# Substitutions in a minibinder against dTTP/UTP pyrophosphatase

The target was dTTP/UTP pyrophosphatase from Desulfobulbaceae.

Target sequence: MFTTCKPLILASASPRRYQFLHDLGLNFTCLPADIEETPLPDEQPAVFARRMAVEKAEIIANQHPASWVIGADTVVTLDGQIIGKPTDAAHALDILRTLRGKTHQVITGLAVVCQQEHCVETLTETSEVTFADFSDAVLAAYIRTGEPLDKAGAYGIQAVGAFLVSSIQGSCSNVIGLPLSSCVALLLRRGLIASLS

Starting binder sequence: GSEDEADDAAIRKWARKYNERAKTTTPDGKKYRFAVLPSDDGKLVTFETRDEDGKVVKSLTVERTKKKEVSKKFYAFVEEAVAELNR

The predicted pose of the binder on its target:
């Protein structure tokens, strides 16, 4: 679909973000960033997601100054509260009980950084996700799959957890972990990728 | 000492997060993965570039120091490996 025009790094451990860029035909290196992912006191969810995206991209960009580095961070929020990854199965159940039957937000911060070009570009993307109101027994069965344990909000929509979601307003790829339409538009605008003729 | 054990543990934790997730795709579509392999005795760390079949195509062994220094050497190893693969 696209050709890669500049050295490109994805500063993420997410297999989903990797797969999105790979399926577009991009040539890139994937180098996960190791940073502290803790909100500051009173930090708003969108601000936190953007800051994490920037920090992930910058730590890799400092080591690869001629490369363009993509950082991303996805947060789940309900009523202004960031809902992180569960610590265990009991916590996962509490999270899913909190979300069921409600509409929450998924916010992804995206950063594109090049040290050599003195470039730091950022955006945030928000999707609204509505959960169906399933019983505790159904939520517990989902948790026993193990799928929720490494995900913010204790769910994902690419596999088993898709059944939890009755509707999405906004980008579906954003809910998965990368606002792909906005990401591609940014990469095109910066001349980092080009469409194949 | 206990500082050496803490440094080794930090590097092993870091390596477990990133092994086989650090990877690159060349313009001809070939995929390569990078690995960080602490030695059993915790005194050395080996970096590897592996092809799709798991064959090691480039490696570098360094002394285990602080995680920050080892990770910096790993990123330099990756940069050189990517440059060679893209020629």

Nothing was measured at the bench; all structures and effects on binding were computed predictions.

## The first helix and strand

The model suggested that Arg21→Asn and Lys23→Met together raised affinity for the target. In the binder's first helix, Arg21 had only grazed the target, whereas the shorter Asn21 settled against target Ala13 and Pro32. In the first strand, Met23 kept lysine's contact with target Tyr18 and its backbone hydrogen bond to target Cys30, and added packing against that cysteine. Neither substitution could be credited alone, and both entered the parent sequence, the best design so far.

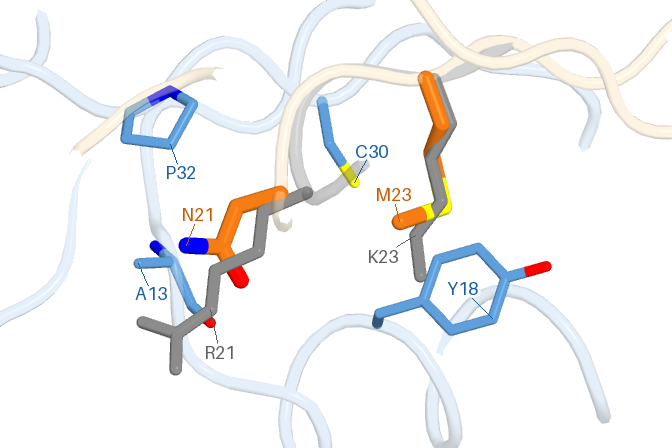
Arg21→Asn and Lys23→Met, with old side chains in gray, new ones in orange, and target Ala13, Tyr18, Cys30 and Pro32 in blue. Throughout, dashed lines are the polar contacts of just the one model drawn; the text counts only contacts that most of the models share.

Introducing Thr25→Val produced no real shift in predicted binding. This strand position kept its backbone pairing with target Phe28 but lost a second hydrogen bond there, as valine has no hydroxyl. In exchange, valine lay against target Tyr18, His22 and Asn27. The new packing may have offset the lost bond, and the parent sequence kept Thr25.

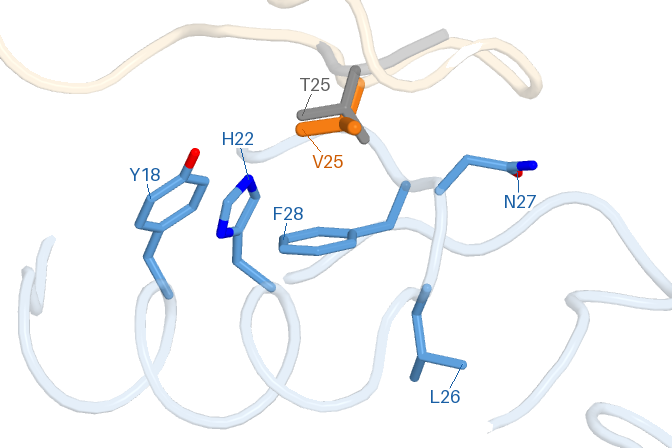
Thr25→Val beside target Tyr18, His22, Leu26, Asn27 and Phe28.

## The helices near target Leu31 to Asp34

Carrying Phe74→Arg, the binder was predicted to bind worse than the parent sequence. Both side chains, in the second helix, only brushed target Leu31. Elsewhere, binder Glu79 gained contacts with target His64, but binder Lys17 lost its salt bridge to target Asp34 and binder Tyr18 its hydrogen bond to target Pro32. A charge in place of the aromatic ring may have disturbed how the helices sat. Phe74 was retained.

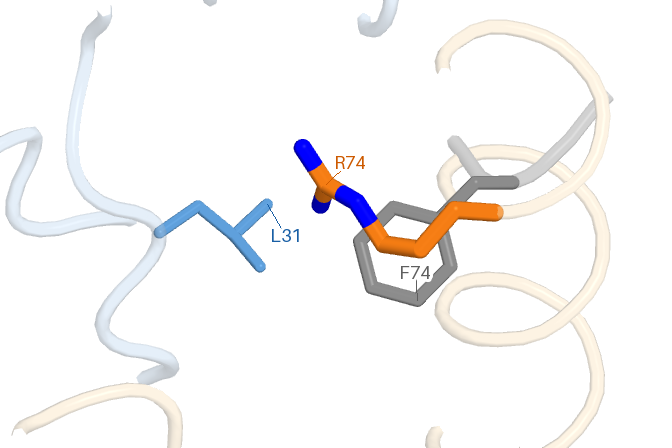
Phe74→Arg beside target Leu31.

According to the model, Lys17→Glu left affinity lower than before. From the first helix, lysine had rested on target Pro32 and Asp34, hydrogen-bonded to the Ala33 backbone and formed a salt bridge with Asp34. Glutamate made no lasting contact, plausibly because the aspartate repelled it, and binder Tyr18 also lost its hydrogen bond. The variant was dropped.

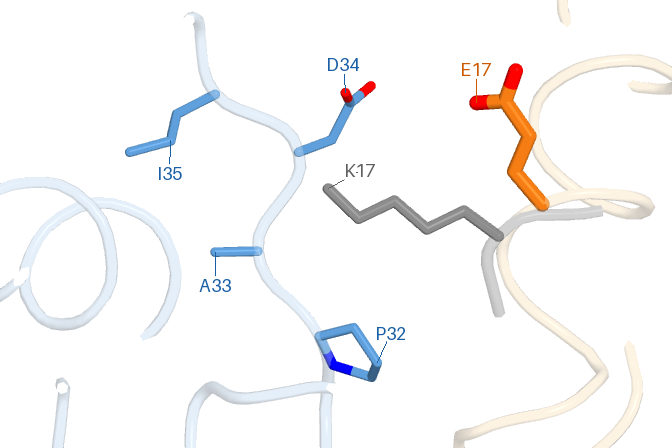
Lys17→Glu with target Pro32, Ala33, Asp34 and Ile35.

Putting in Lys17→Arg brought essentially no change in computed binding. Arginine gave up the contacts with target Pro32 and Ala33 but preserved the packing and salt bridge at Asp34. Set beside glutamate, this suggested that positive charge mattered more here than the exact contacts. Lys17 stayed.

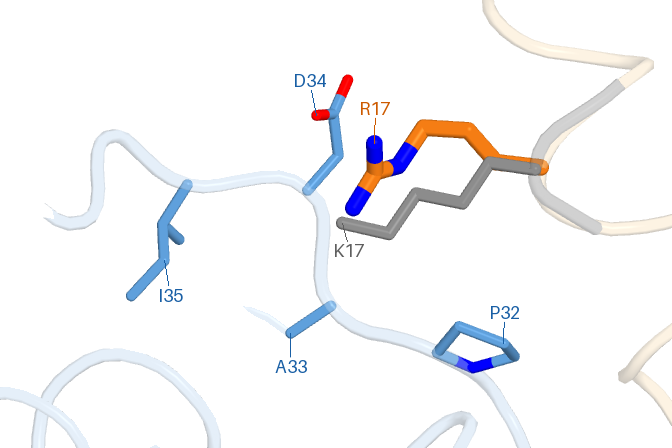
Lys17→Arg with target Pro32, Ala33, Asp34 and Ile35.

## The surface around target Tyr18, Cys30 and Pro32

With Met23→Gln, the binder was expected to bind less well than the parent sequence. Glutamine still met target Tyr18 and paired with the Cys30 backbone, but no longer packed against Cys30, and binder Thr25 lost one hydrogen bond to target Phe28. The polar amide may have suited this stretch of strand poorly, and it was not kept.

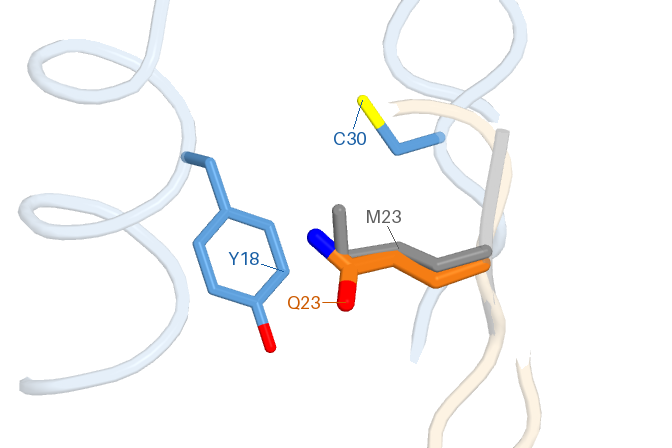
Met23→Gln next to target Tyr18 and Cys30.

The model indicated that Tyr18→Lys combined with Met23→Val left affinity far lower. In the parent sequence, binder Tyr18 had covered target Leu31 and Pro32 and hydrogen-bonded to the Pro32 backbone, while Met23 lay on target Tyr18 and Cys30. The variant could not be placed reliably on the target, so its contacts were unknown. A charge facing nonpolar Leu31 and Pro32 was one possible cause, but the substitutions were not separated, and both were discarded.

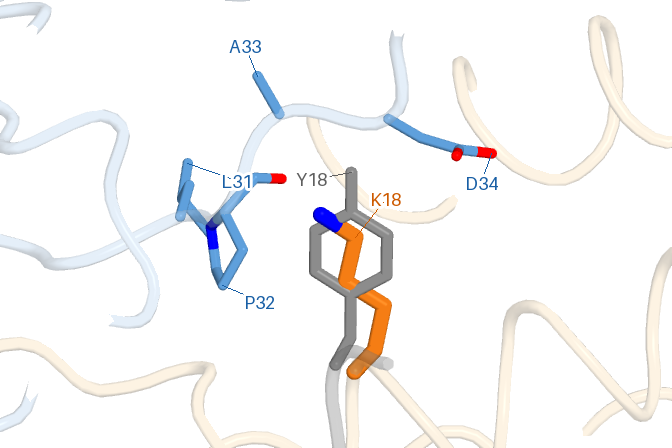
Tyr18→Lys, laid onto the earlier design's pose, with target Leu31, Pro32, Ala33 and Asp34.

Introducing Met23→Ile and Lys31→Ile gave no appreciable shift in modelled binding. Ile23 held the backbone bond to target Cys30 and the contact with target Tyr18, but lost the packing on Cys30. In the binder's second strand, Lys31 had leaned on target Tyr18, whereas Ile31 only skimmed it and His22. Binder Thr24 also lost its hydrogen bond to target Phe28. These losses had no evident net cost, and the parent sequence was unchanged.

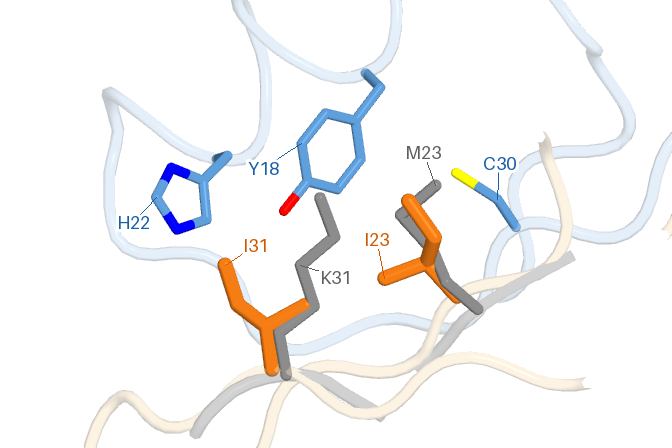
Met23→Ile and Lys31→Ile with target Tyr18, His22 and Cys30.

Carrying Tyr18→Ile, the binder was predicted to bind better than the parent sequence. Isoleucine stayed against target Pro32 but gave up tyrosine's hydrogen bond and its contact with target Leu31. Binder Tyr75, in the second helix, now packed against Leu31 and made a backbone hydrogen bond to target His64. A smaller hydrophobic side chain may have let that helix settle more favorably. Ile18 was carried forward.

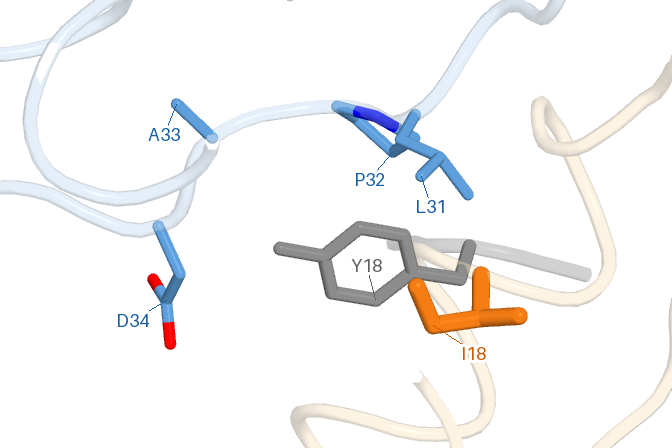
Tyr18→Ile with target Leu31, Pro32, Ala33 and Asp34.

The model suggested that Lys17→Tyr lowered affinity. In this parent sequence, lysine contacted target Pro32 and hydrogen-bonded to the Ala33 backbone, without the earlier salt bridge. Tyrosine lay against target Ala13 and Pro32 but lost that hydrogen bond, and binder Tyr75 lost its bond to target His64. The result again fitted a preference for positive charge near target Asp34, and Lys17 remained.

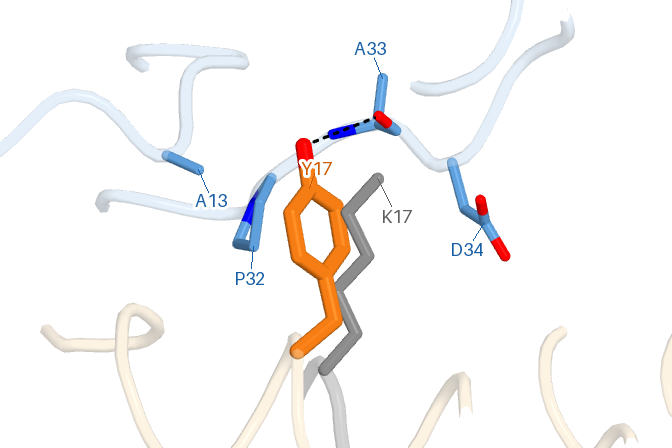
Lys17→Tyr with target Ala13, Pro32, Ala33 and Asp34.

## The binder's strands and connecting loop

Introducing Thr25→Val together with Lys31→Ile yielded an improvement in predicted binding. Val25 kept the backbone pairing with target Phe28 and traded threonine's extra hydrogen bond for packing on target His22 and Asn27. Binder position 31 made only glancing contact before and after, and binder Tyr75 lost its bond to target His64. Each substitution had appeared in a neutral variant before Ile18 was adopted, and the contacts did not explain why the pair helped here. Both joined the parent sequence.

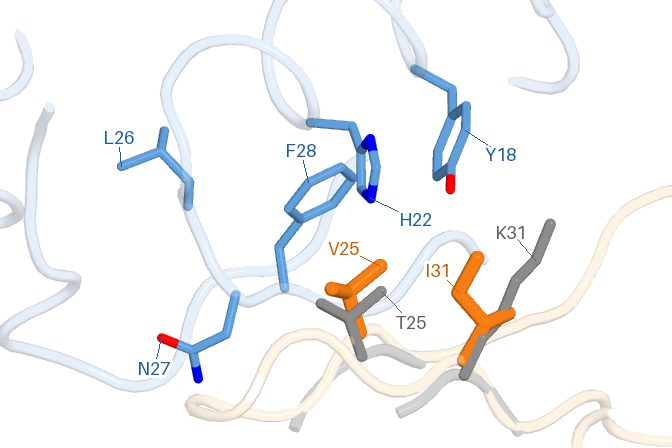
Thr25→Val and Lys31→Ile with target Tyr18, His22, Leu26, Asn27 and Phe28.

With Pro27→Asp, the binder was computed to bind much like the parent sequence. The loop proline had rested against target Asn27, which aspartate scarcely reached. That contact therefore seemed to contribute little, though Pro27 was left in place.

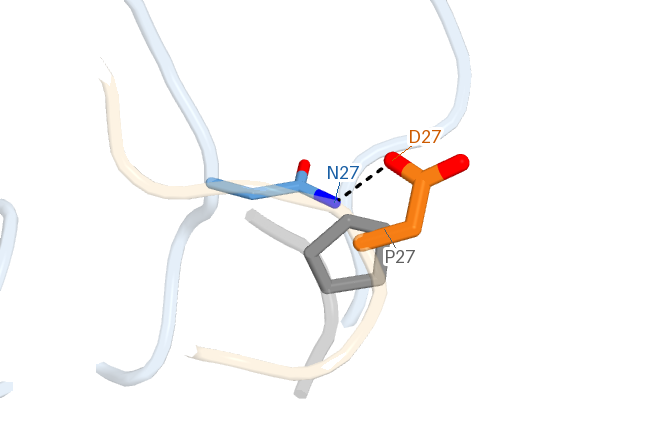
Pro27→Asp beside target Asn27.

In the model, Met23→Lys left affinity higher than before. This return to the starting residue kept the contact with target Tyr18 and the backbone bond to Cys30, while losing methionine's packing on Cys30. The contacts did not account for the gain, but they argued against that lost packing as the reason glutamine had fared poorly. Lys23 was carried forward.

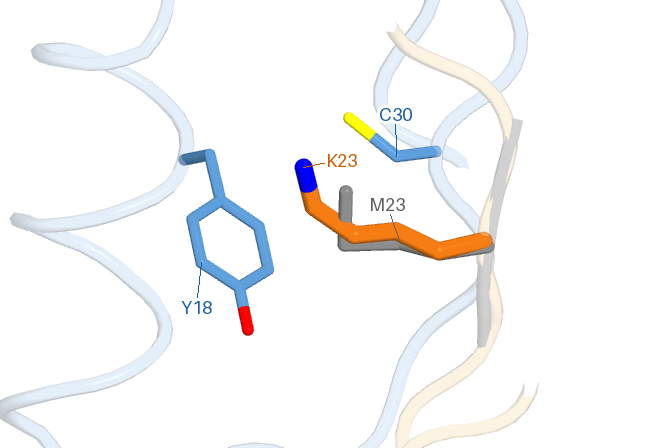
Met23→Lys next to target Tyr18 and Cys30.

Introducing Val25→Leu led to a decline in predicted binding. Valine now touched target Tyr18, His22 and Asn27, whereas leucine held only His22 and the backbone bond to Phe28. Valine and threonine both branch at the beta carbon, which favors a strand conformation, and that compact shape probably fitted better than the longer leucine. Val25 was retained.

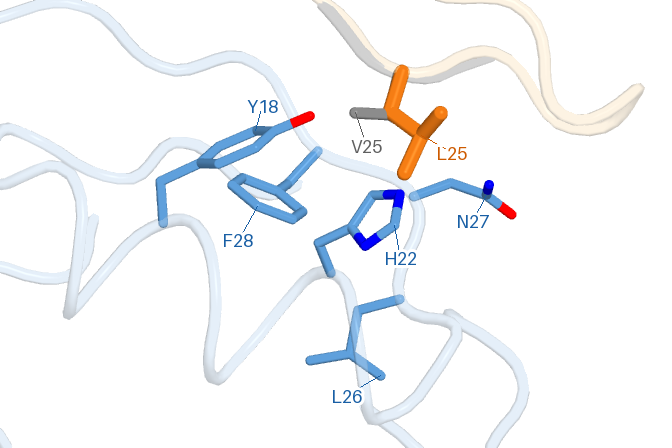
Val25→Leu with target Tyr18, His22, Leu26, Asn27 and Phe28.

Carrying Lys23→Val, the binder was expected to bind about as well as the parent sequence. Valine reproduced the contact with target Tyr18 and the backbone bond to Cys30, although binder Lys17 no longer packed against target Pro32. Position 23 thus appeared to require neither a charge nor a long side chain. The parent sequence kept lysine.

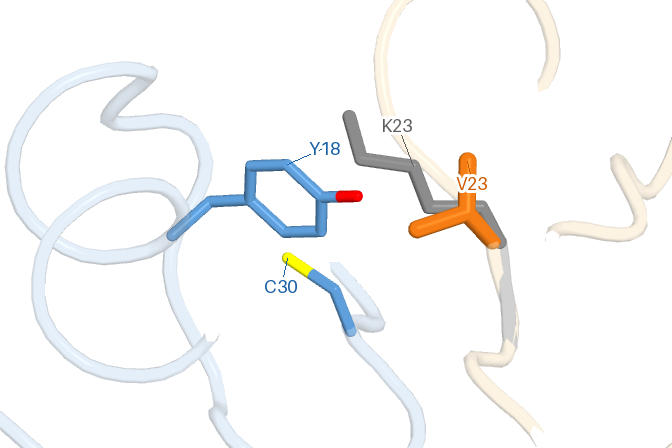
Lys23→Val next to target Tyr18 and Cys30.

## The second helix

The model suggested that Lys67→Tyr left affinity about where it was. Lysine had formed a salt bridge with target Asp34, while tyrosine made only marginal contact. Exposed salt bridges often add little because water competes for both charges, which may have applied here. The substitution was not adopted.

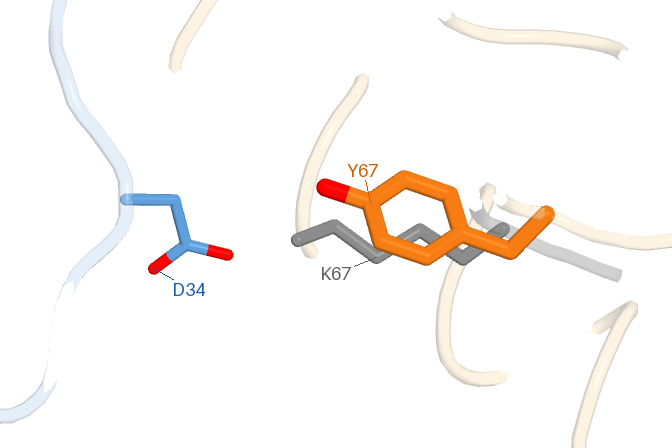
Lys67→Tyr beside target Asp34.

Combining Phe74→Arg with Glu79→Lys produced a steep decline in predicted binding. Phe74 had been at the fringe of target Leu31, and Glu79 at the fringe of target Gln63 and His64, yet the variant had no trustworthy bound arrangement. Such light contacts did not explain so large an effect. Arg74 had been unfavorable alone in an earlier parent sequence, perhaps by disturbing the binder's own packing, but the share due to Lys79 was unknown. Neither was kept.

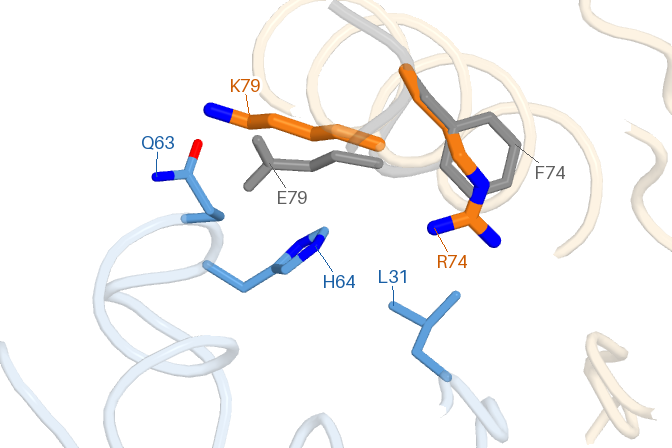
Phe74→Arg and Glu79→Lys, laid onto the earlier design's pose, with target Leu31, Gln63 and His64.

## The strand pairing at target Phe28 and Thr29

Carrying Thr24→Asn and Pro27→His, the binder was predicted to bind far worse than the parent sequence. Thr24 had hydrogen-bonded to the target Phe28 backbone and to Thr29, which it also packed against, while Pro27 had met target Asn27. The model could not position the variant with confidence. Since position 27 had tolerated aspartate, losing threonine seemed the likelier cause, though histidine could not be excluded. Both substitutions were set aside.

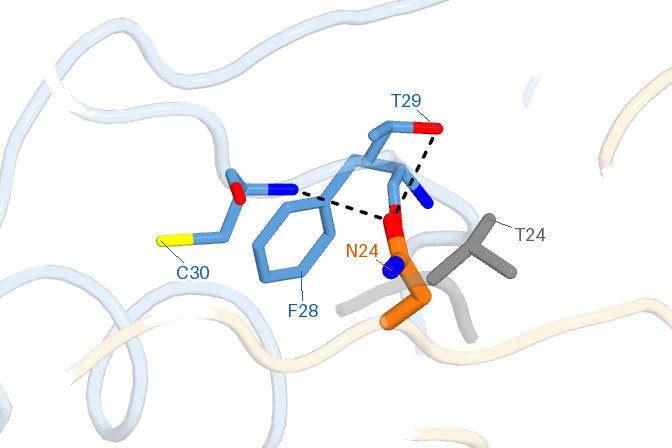
Thr24→Asn with target Phe28, Thr29 and Cys30.

## The whole interface

The best design was the parent sequence left by Met23→Lys. It differed from the start by Tyr18→Ile, Arg21→Asn, Thr25→Val and Lys31→Ile, was predicted to bind far better, and had a confidently modelled interface.

Final binder sequence: GSEDEADDAAIRKWARKINENAKTVTPDGKIYRFAVLPSDDGKLVTFETRDEDGKVVKSLTVERTKKKEVSKKFYAFVEEAVAELNR

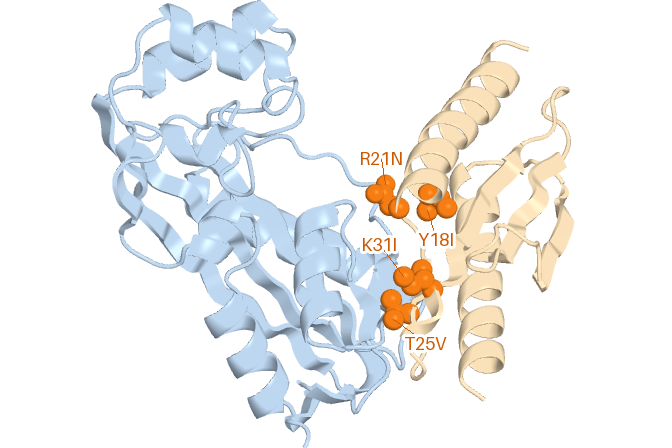
The final complex, with the target in pale blue, the binder in pale orange, and side chains that differ from the start as orange spheres.

The predictions favored a binder strand paired through the backbones of positions 23 and 25 with target Cys30 and Phe28, with Thr24 between them supplying further hydrogen bonds. Position 25 suited a compact, beta-branched residue, with valine doing best in the company of Ile31. Position 23 accepted lysine or valine against target Tyr18.

In the first helix, they favored a positive charge at 17 near target Ala33 and Asp34, and a modest hydrophobic side chain at 18 on target Pro32. Binder Asn21 fitted against target Ala13 and Pro32, though it was never tested alone. In the second helix, Tyr75 and Val78 covered target Leu31, with Tyr75 also reaching Ile60, Gln63 and His64; neither was varied. Binder positions 27 and 67 each tolerated a replacement.

The binder residues to avoid, by these predictions, were glutamate or tyrosine at 17, glutamine at 23, leucine at 25 and arginine at 74, and above all the pairs Lys18 with Val23, Arg74 with Lys79, and Asn24 with His27.